Substitutions in a minibinder against an ANTAR domain-containing protein

The target was an ANTAR domain-containing protein from Propionibacteriales.

Target sequence: MQADQEENDTVDTSLARELATAARSMADQPDLQATLDTICAEAVAAVGADACGMFLRRKGAVQAAALSTPELQAAEQAQIEADEGPCLDTLRLTRTVHVRDLRDERRWPRWSPRMVGLGWLSVLSVPLVERDRTSGTLNLVARAPGGFAEEAVEAAHLFAEHAALALASARAERSLGEAVGARHVIGVAQGILMERYGLDVERSFDALRRHSQQSNTKLRSIADHVIRHRRLPGDDAVG

Starting binder sequence: MKISKEEKEKLEEIFEYLFDRIPRKDYVKVFRIIFRILLIFYKRFKKKGGSSSDNGKFFRKLKRLYRKMVRRYLRSQ

Predicted structure:
Amino acid sequence: MQADQEENDTVDTSLARELATAARSMADQPDLQATLDTICAEAVAAVGADACGMFLRRKGAVQAAALSTPELQAAEQAQIEADEGPCLDTLRLTRTVHVRDLRDERRWPRWSPRMVGLGWLSVLSVPLVERDRTSGTLNLVARAPGGFAEEAVEAAHLFAEHAALALASARAERSLGEAVGARHVIGVAQGILMERYGLDVERSFDALRRHSQQSNTKLRSIADHVIRHRRLPGDDAVG
Amino acid sequence: MKISKEEKEKLEEIFEYLFDRIPRKDYVKVFRIIFRILLIFYKRFKKKGGSSSDNGKFFRKLKRLYRKMVRRYLRSQ
Repeated sequence: MQADQEENDTVDTSLARELATAARSMADQPDLQATLDTICAEAVAAVGADACGMFLRRKGAVQAAALSTPELQAAEQAQIEADEGPCLDTLRLTRTVHVRDLRDERRWPRWSPRMVGLGWLSVLSVPLVERDRTSGTLNLVARAPGGFAEEAVEAAHLFAEHAALALASARAERSLGEAVGARHVIGVAQGILMERYGLDVERSFDALRRHSQQSNTKLRSIADHVIRHRRLPGDDAVG
Repeated sequence: MKISKEEKEKLEEIFEYLFDRIPRKDYVKVFRIIFRILLIFYKRFKKKGGSSSDNGKFFRKLKRLYRKMVRRYLRSQ
């Protein structure tokens, strides 16, 4: 079957080119916002949804982090005002919520009619799960009822897992930035101690560590004191 | 080109072996590359309409491996 082999070879060649392009794009890592925006846009295209919204839990509130269309702002507002909806249920239960037809939905008696009025009839809400928490939801909506077959649900989970990875990565980078910042502060304090007390690098660190241990105070706090006062705690310069 | 069943199983073993060896700082970059690859396969799988093709079967296995490894990474964070 020569036609099958030629088609297969053509697909393999095009696939190899696409894979090479994907590999080269590692240097172009967008920030978190750009990543979430891209995930929403690609989820709409891949799943066959009419819109996608991603909502994150922040300080006890749920906020839109990415919307594929501003039309979803009204849907967000309806959920906030009603204090109910599939996004909130997905967050609370860490469970995918699938609505085939909002006109038949009775779980959210205030929210569902508003969505129907806005022209949305099917909904798929998938949790963004990090470690031991649900940080948000990926929400897909369609104008037609029955817009999400099993294949679409599986694709939505893949996108939700990628979004969760992006969120976890951003949180880890912030934590690393805080640790690097502390190392810089400690380094500055060491420099002051080296100059004031004639200590080498290792001895200046030991002095900070000893005072931290003796006072049950964080190492960074001792370093901050040294930077501010240009001396170790308890070494009061009479002057 | 088609990948044999044994080659697909070895690929999964190689992925797990490499993830045990890759520095943690590089895990997210590798996951992003794999996700882009999965998206390329998904688009082709959807167009063919066949979950029974050899590429469709490989895509489902690669997707399952990706989800397993990402969940393992997220659980460790």

Every structure and outcome described here was predicted by computation, and none was measured.

1. With G56F, the predicted hold of the binder on the target tightened greatly. Glycine, in the binder's third helix, had made no steady contact, whereas phenylalanine packed against target E150, E151 and E154. The ring probably supplied missing surface against the aliphatic parts of these glutamates. Binder Y42 and S51 also came to rest on target E151. This candidate became the template, the design on which further substitutions were made.

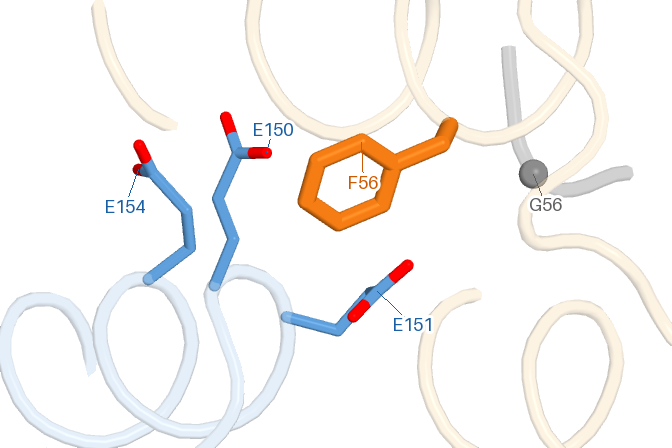
G56F beside target E150, E151 and E154, with the old binder laid onto the new pose, the old residue in gray, the new in orange and the target's residues in blue. Dashes in these pictures mark polar contacts in a single prediction; the text follows the consensus of the predictions, so the two can differ.

2. The Y42H, F56Y, Y66F variant was a weaker predicted binder than the template. Histidine kept the hydrogen bond to the backbone of target A46 but lost target E151. Y56 hydrogen-bonded to that glutamate while giving up packing on target E150 and E154, and F66, lacking a hydroxyl, no longer bonded to target H162. Reduced packing may have outweighed the new bond, and the template was kept.

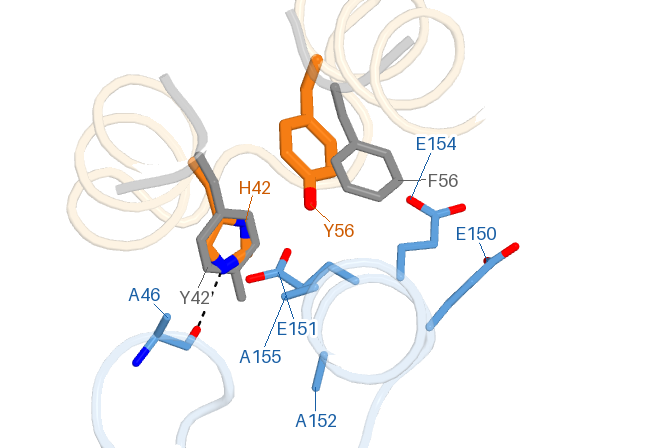
Y42H and F56Y near target A46, E150, E151, E154 and A155.

3. In the R32H, L38W, R67H variant, modelled recognition of the target was poorer. H32 still lay against target Q29 and H162, W38 added target A155 to its contact with L158, and H67 hydrogen-bonded to target E161. Binder F59, however, lost target L158. The bulky tryptophan may have disturbed that patch, although its effect was not isolated. The candidate was dropped.

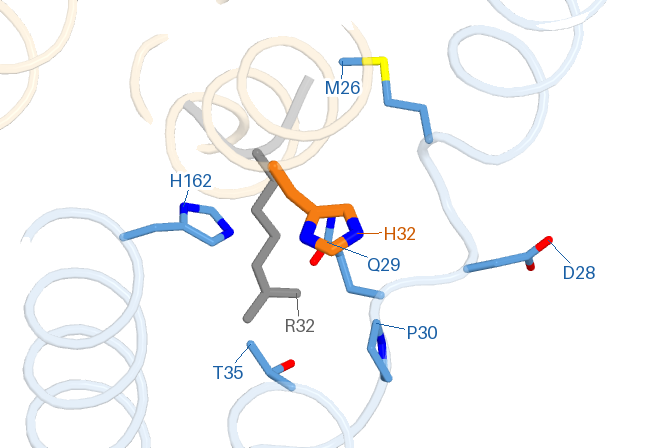
R32H near target M26, Q29 and H162.

4. F35S, L38V, Y66M and R67L were together predicted to be severely detrimental. The complex could not be modelled with confidence, so the new contacts were unknown. In the template, binder F35, L38 and Y66 all packed on target L158, with F35 also covering F159 and H162, while binder R67 lay against target E161. Trimming so much of this largely hydrophobic cluster plausibly undermined the interface. The template stood.

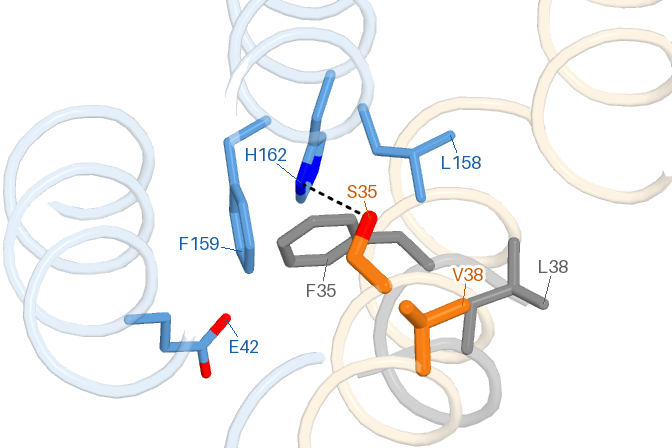
F35S and L38V near target L158, F159 and H162.

5. For predicted binding, the combination of M1Y, R32L, F59W and R60K was very harmful, and it was discarded. No reliable arrangement of the two chains emerged. Binder M1 had made no steady contact, but R32 had rested on target Q29 and H162, F59 on target E154 and L158, and R60 had formed a salt bridge with target E150. Crowding by the larger ring at position 59 was one possible cause.

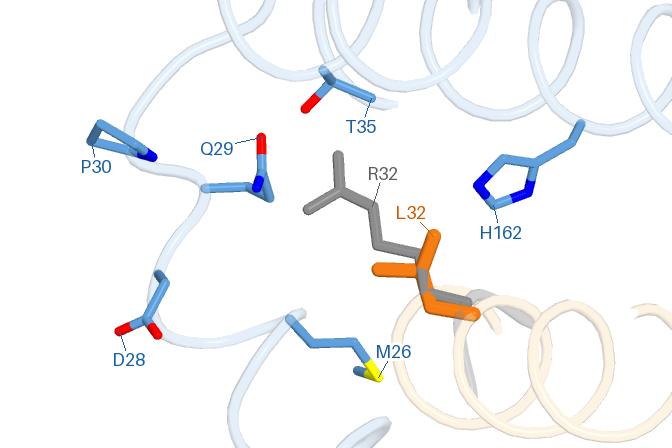
R32L near target M26, Q29 and H162.

6. With R32K, L38Y, R44Q and K63Y in place, expected binding was far weaker than for the template, which was retained. The binder's placement was uncertain. Two substitutions removed positive charges that had formed salt bridges, R44 with target E18 and K63 with target E154, and another put a large polar ring where leucine had packed on target L158. Any of these could have contributed.

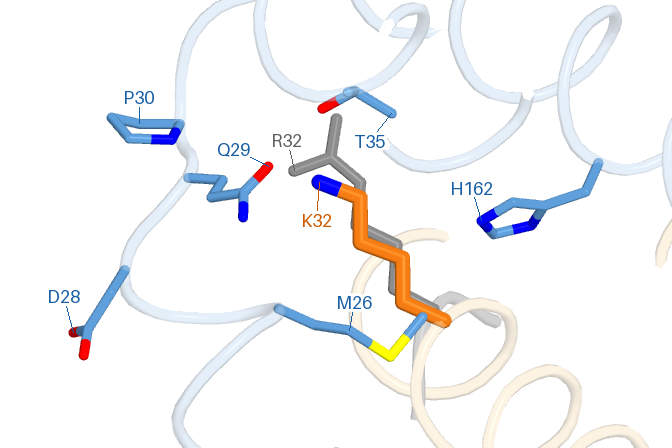
R32K near target M26, Q29 and H162.

7. With K2L, the computed hold on the target was essentially unchanged. Lysine, in the binder's N-terminal loop, had only grazed target E7, while leucine packed on target V11. Elsewhere, binder Y66 lost its hydrogen bond to target H162. The peripheral hydrophobic contact brought no net gain and was not carried forward.

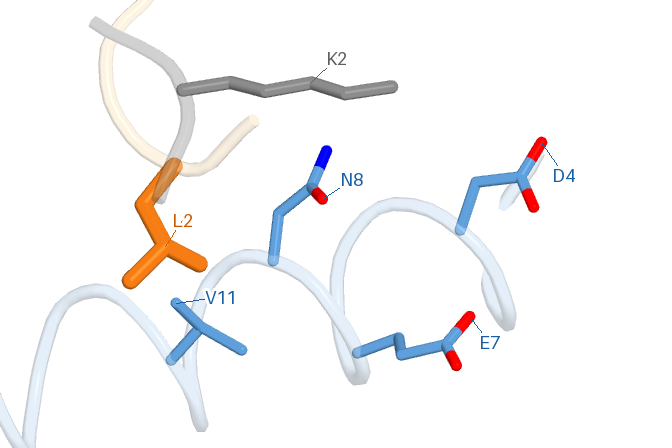
K2L near target E7 and V11.

8. The F35W, I40L, R60V, L74Y variant was predicted to be a much weaker binder than the template and was set aside. It yielded no trustworthy complex. Larger rings replaced binder F35, against target L158, F159 and H162, and binder L74, beside target R131 and A168. Valine could not reproduce the salt bridge to target E150, and leucine altered the shape facing target E18. These effects could not be separated.

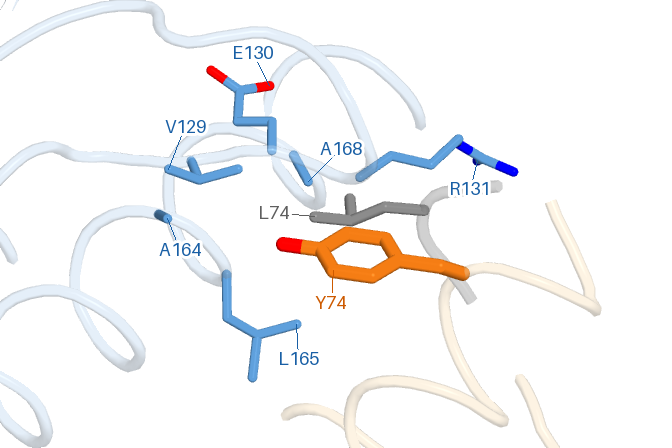
L74Y near target R131, L165 and A168.

9. In the K46R, K63R, Y73F variant, predicted recognition of the target was better. R46 preserved the hydrogen bond to the backbone of target A46. F73 lost contact with target L165, which binder Y27 took up. Where lysine 63 had formed a salt bridge with target E154, arginine bridged both E154 and E161 and packed on H157 as well as L158. Its longer reach and broad charged group offered a likely, though unisolated, explanation. All three substitutions entered the template.

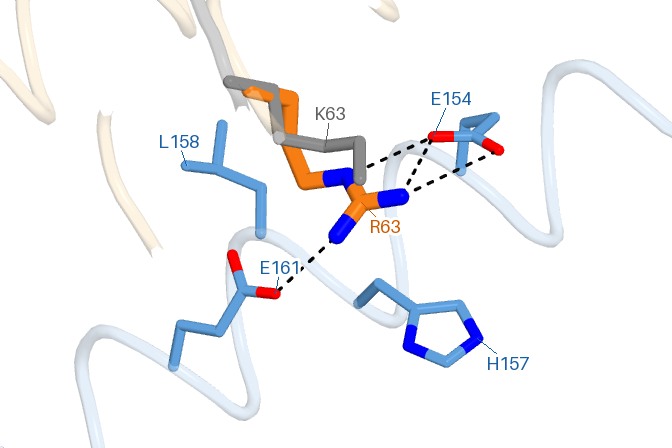
K63R among target E154, H157, L158 and E161.

10. R46Q proved inconsequential in the predictions. Arginine, in the binder's second helix, had hydrogen-bonded to the backbone of target A46, which glutamine only brushed. That bond therefore appeared to contribute little. The template kept arginine.

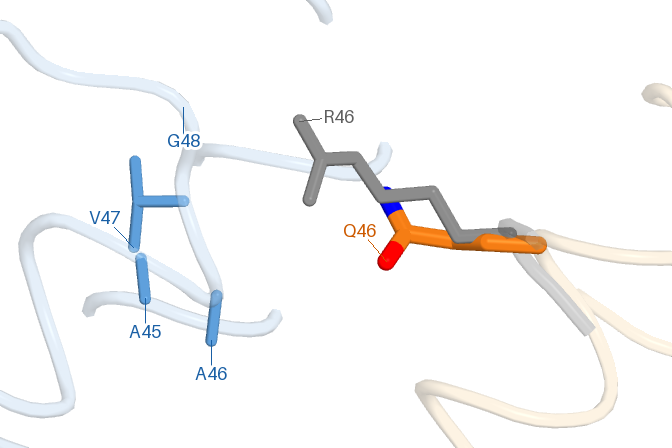
R46Q near target A45, A46 and V47.

11. For modelled binding, R67K made no appreciable difference. Both side chains packed against target E161 from the binder's third helix without a salt bridge, suggesting that the arginine head group was dispensable there. The substitution was not adopted.

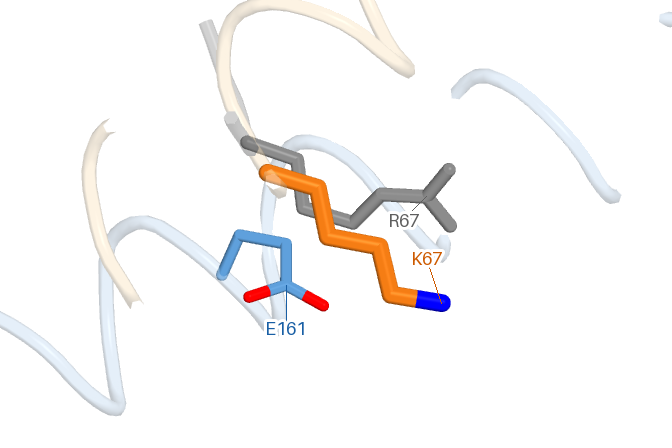
R67K beside target E161.

12. With R32K, F45I and R67A in place, predicted binding was about the same as for the template. K32 made only glancing contact with target M26 and H162, where arginine had packed, and position 45 made no steady contact as either residue. Even alanine at position 67 still touched target E161. These sites seemed tolerant, although a new salt bridge between binder R64 and target E154 may have offset small losses. The template was unchanged.

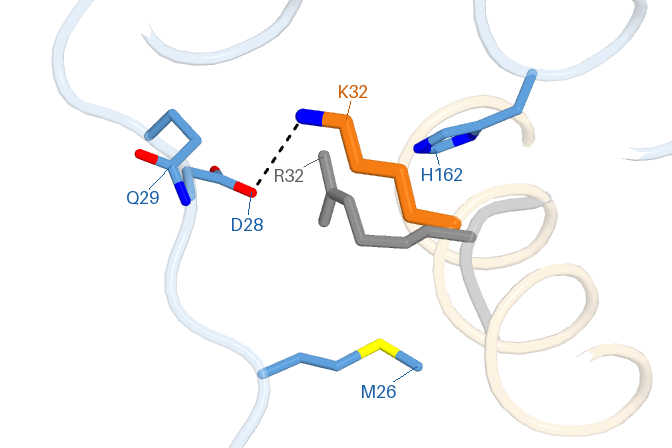
R32K near target M26, Q29 and H162.

13. With K2N, R32Y and R63K, the predicted hold on the target loosened. Position 2 remained out of steady contact, and Y32 kept target H162 but lost M26. K63 retained the salt bridge to target E154 while losing E161 and H157. This was consistent with an advantage for arginine at position 63, though the tyrosine may have shared the blame. The candidate was rejected.

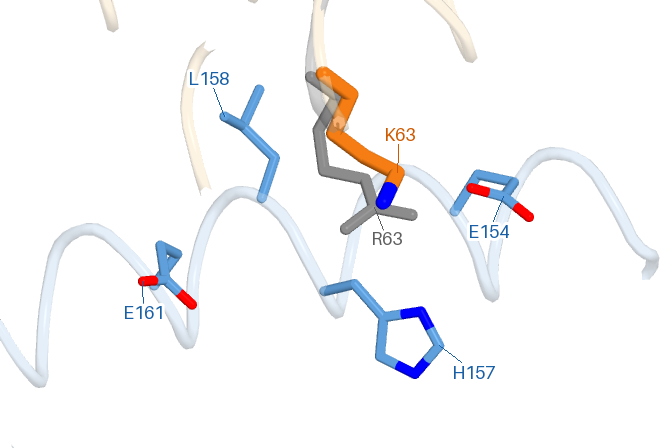
R63K among target E154, H157, L158 and E161.

14. The R32K, R60K, L74M variant was no different from the template in computed binding and did not replace it. K32 still packed on target H162, and K60 kept the salt bridge to target E150 but not that to E154. M74 exchanged target L165 for E130 and A164, retaining A168 and the backbone hydrogen bond to target R131. These conservative changes apparently preserved enough of each site's charge or hydrophobic character.

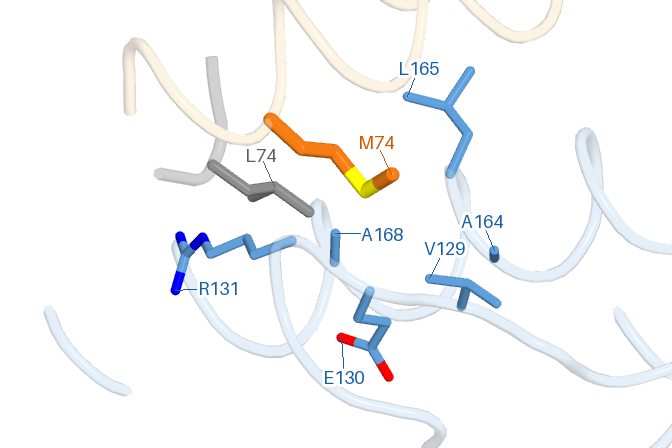
L74M near target E130, R131, A164 and A168.

15. In the R32K, F41Y, R63E variant, modelled recognition of the target was far poorer. K32 scarcely met the target, and Y41 gained packing on target L15. E63 kept only target L158, losing the salt bridges to E154 and E161, while binder R36 lost its own to target E42. Since R32K had been tolerated in other candidates, a negative charge placed between two target glutamates was the likeliest cause. The template was kept.

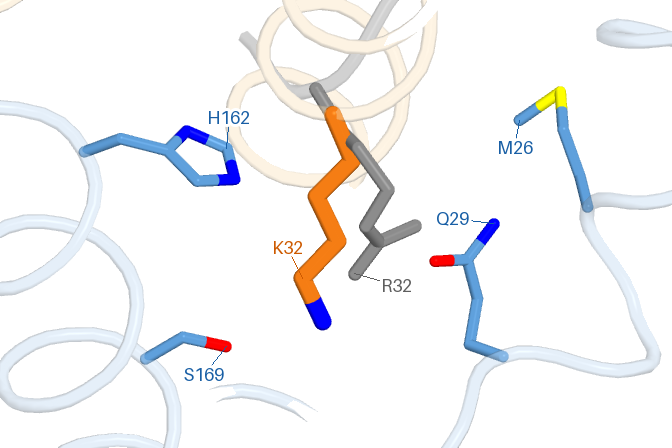
R32K near target M26, Q29 and H162.

16. The predicted effect of F35W, L39F and F56I was strongly detrimental, and none was retained. No dependable binding geometry was obtained. Binder F35 and L39 had both packed on target F159, so enlarging them together may have overfilled that site. Isoleucine also removed the flat ring that had lain across target E150, E151 and E154.

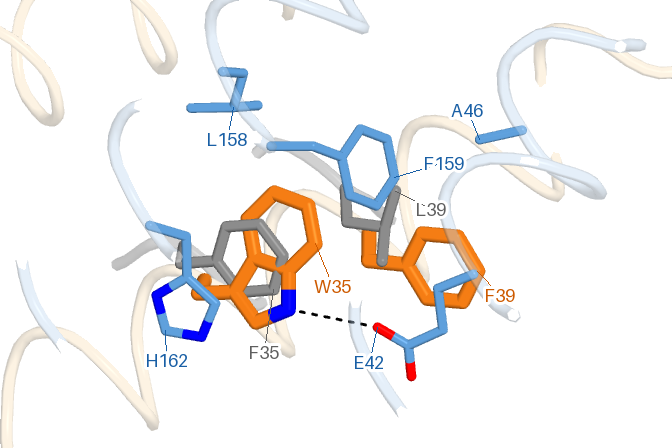
F35W and L39F near target E42, L158, F159 and H162.

17. For predicted binding, L74Y alone was harmful. Tyrosine packed on target E130, R131 and A168, but lost leucine's contact with L165 and its backbone hydrogen bond to R131. Binder Y27 and V70 also left target L165, and binder R71 left target V129. The rigid ring probably fitted poorly and displaced its neighbours. Leucine stayed in the template.

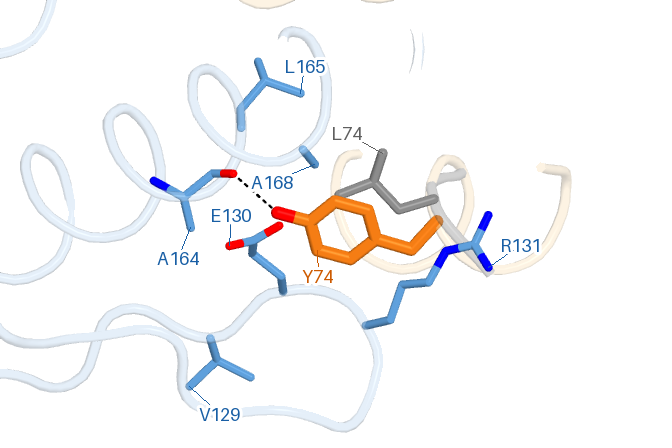
L74Y near target V129, E130, R131, L165 and A168.

18. With K2P, E7V, L74I and Q77L in place, predicted binding was stronger than for the template. Binder positions 2 and 7 made no steady contact before or after. I74 kept target L165 and A168 and added packing on E130, R131 and A164, though it lost the backbone hydrogen bond to R131. L77 made such a bond instead and packed on target A168 and A172, whereas glutamine had hardly reached the target. Binder Y27 also gained a hydrogen bond to target S169. Better hydrophobic coverage at the binder's C-terminus was a plausible explanation, although no substitution was isolated. All four were kept.

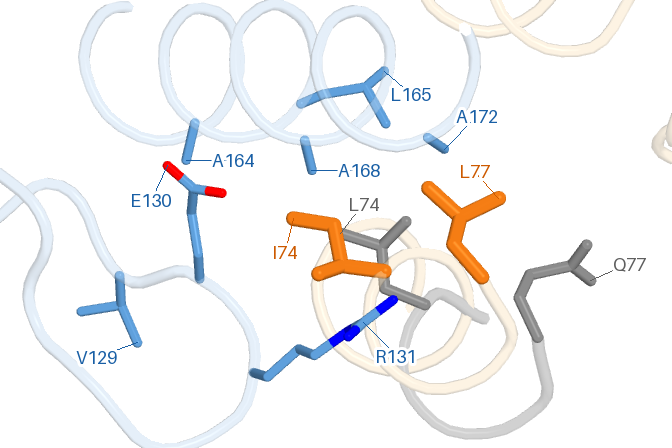
L74I and Q77L near target E130, R131, A164, L165, A168 and A172.

This last candidate was the best overall. It carried K2P, E7V, K46R, G56F, K63R, Y73F, L74I and Q77L, had a confidently modelled interface, and was predicted to bind far better than the starting design.

Final binder sequence: MPISKEVKEKLEEIFEYLFDRIPRKDYVKVFRIIFRILLIFYKRFRKKGGSSSDNFKFFRKLRRLYRKMVRRFIRSL

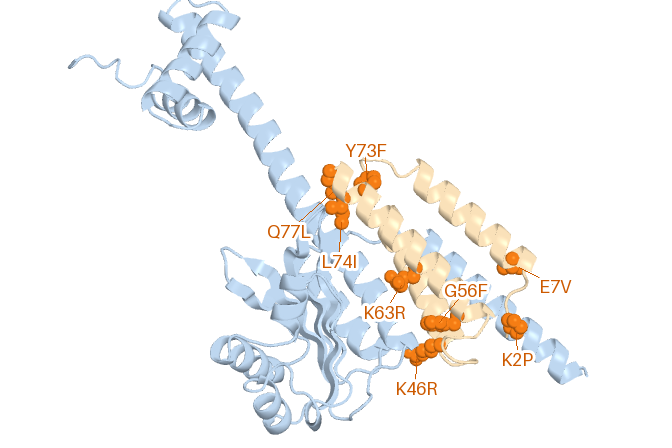
The final complex, with the target in pale blue, the binder in pale orange and the side chains that differ from the start as orange spheres.

The predictions favored a hydrophobic core, with binder F35, L38, L39, F59 and Y66 covering target L158, F159 and H162. Beside it, they favored phenylalanine at binder position 56, against target E151 and E154, the only gain traced to a single substitution. At the C-terminus they favored aliphatic side chains, I74 and L77, over target A164, L165, A168 and A172. Positive charge suited the target's acidic residues, with R63 facing target E154 and E161, R44 paired with target E18, and R36 with target E42. Binder positions 2, 46 and 67 accepted some changes with little effect.

The predictions argued against tyrosine at binder position 74 and, less directly, against a negative charge at 63 or the replacement of F56. They also disfavored shrinking or enlarging binder F35 and L38, although those substitutions were only ever tested alongside others.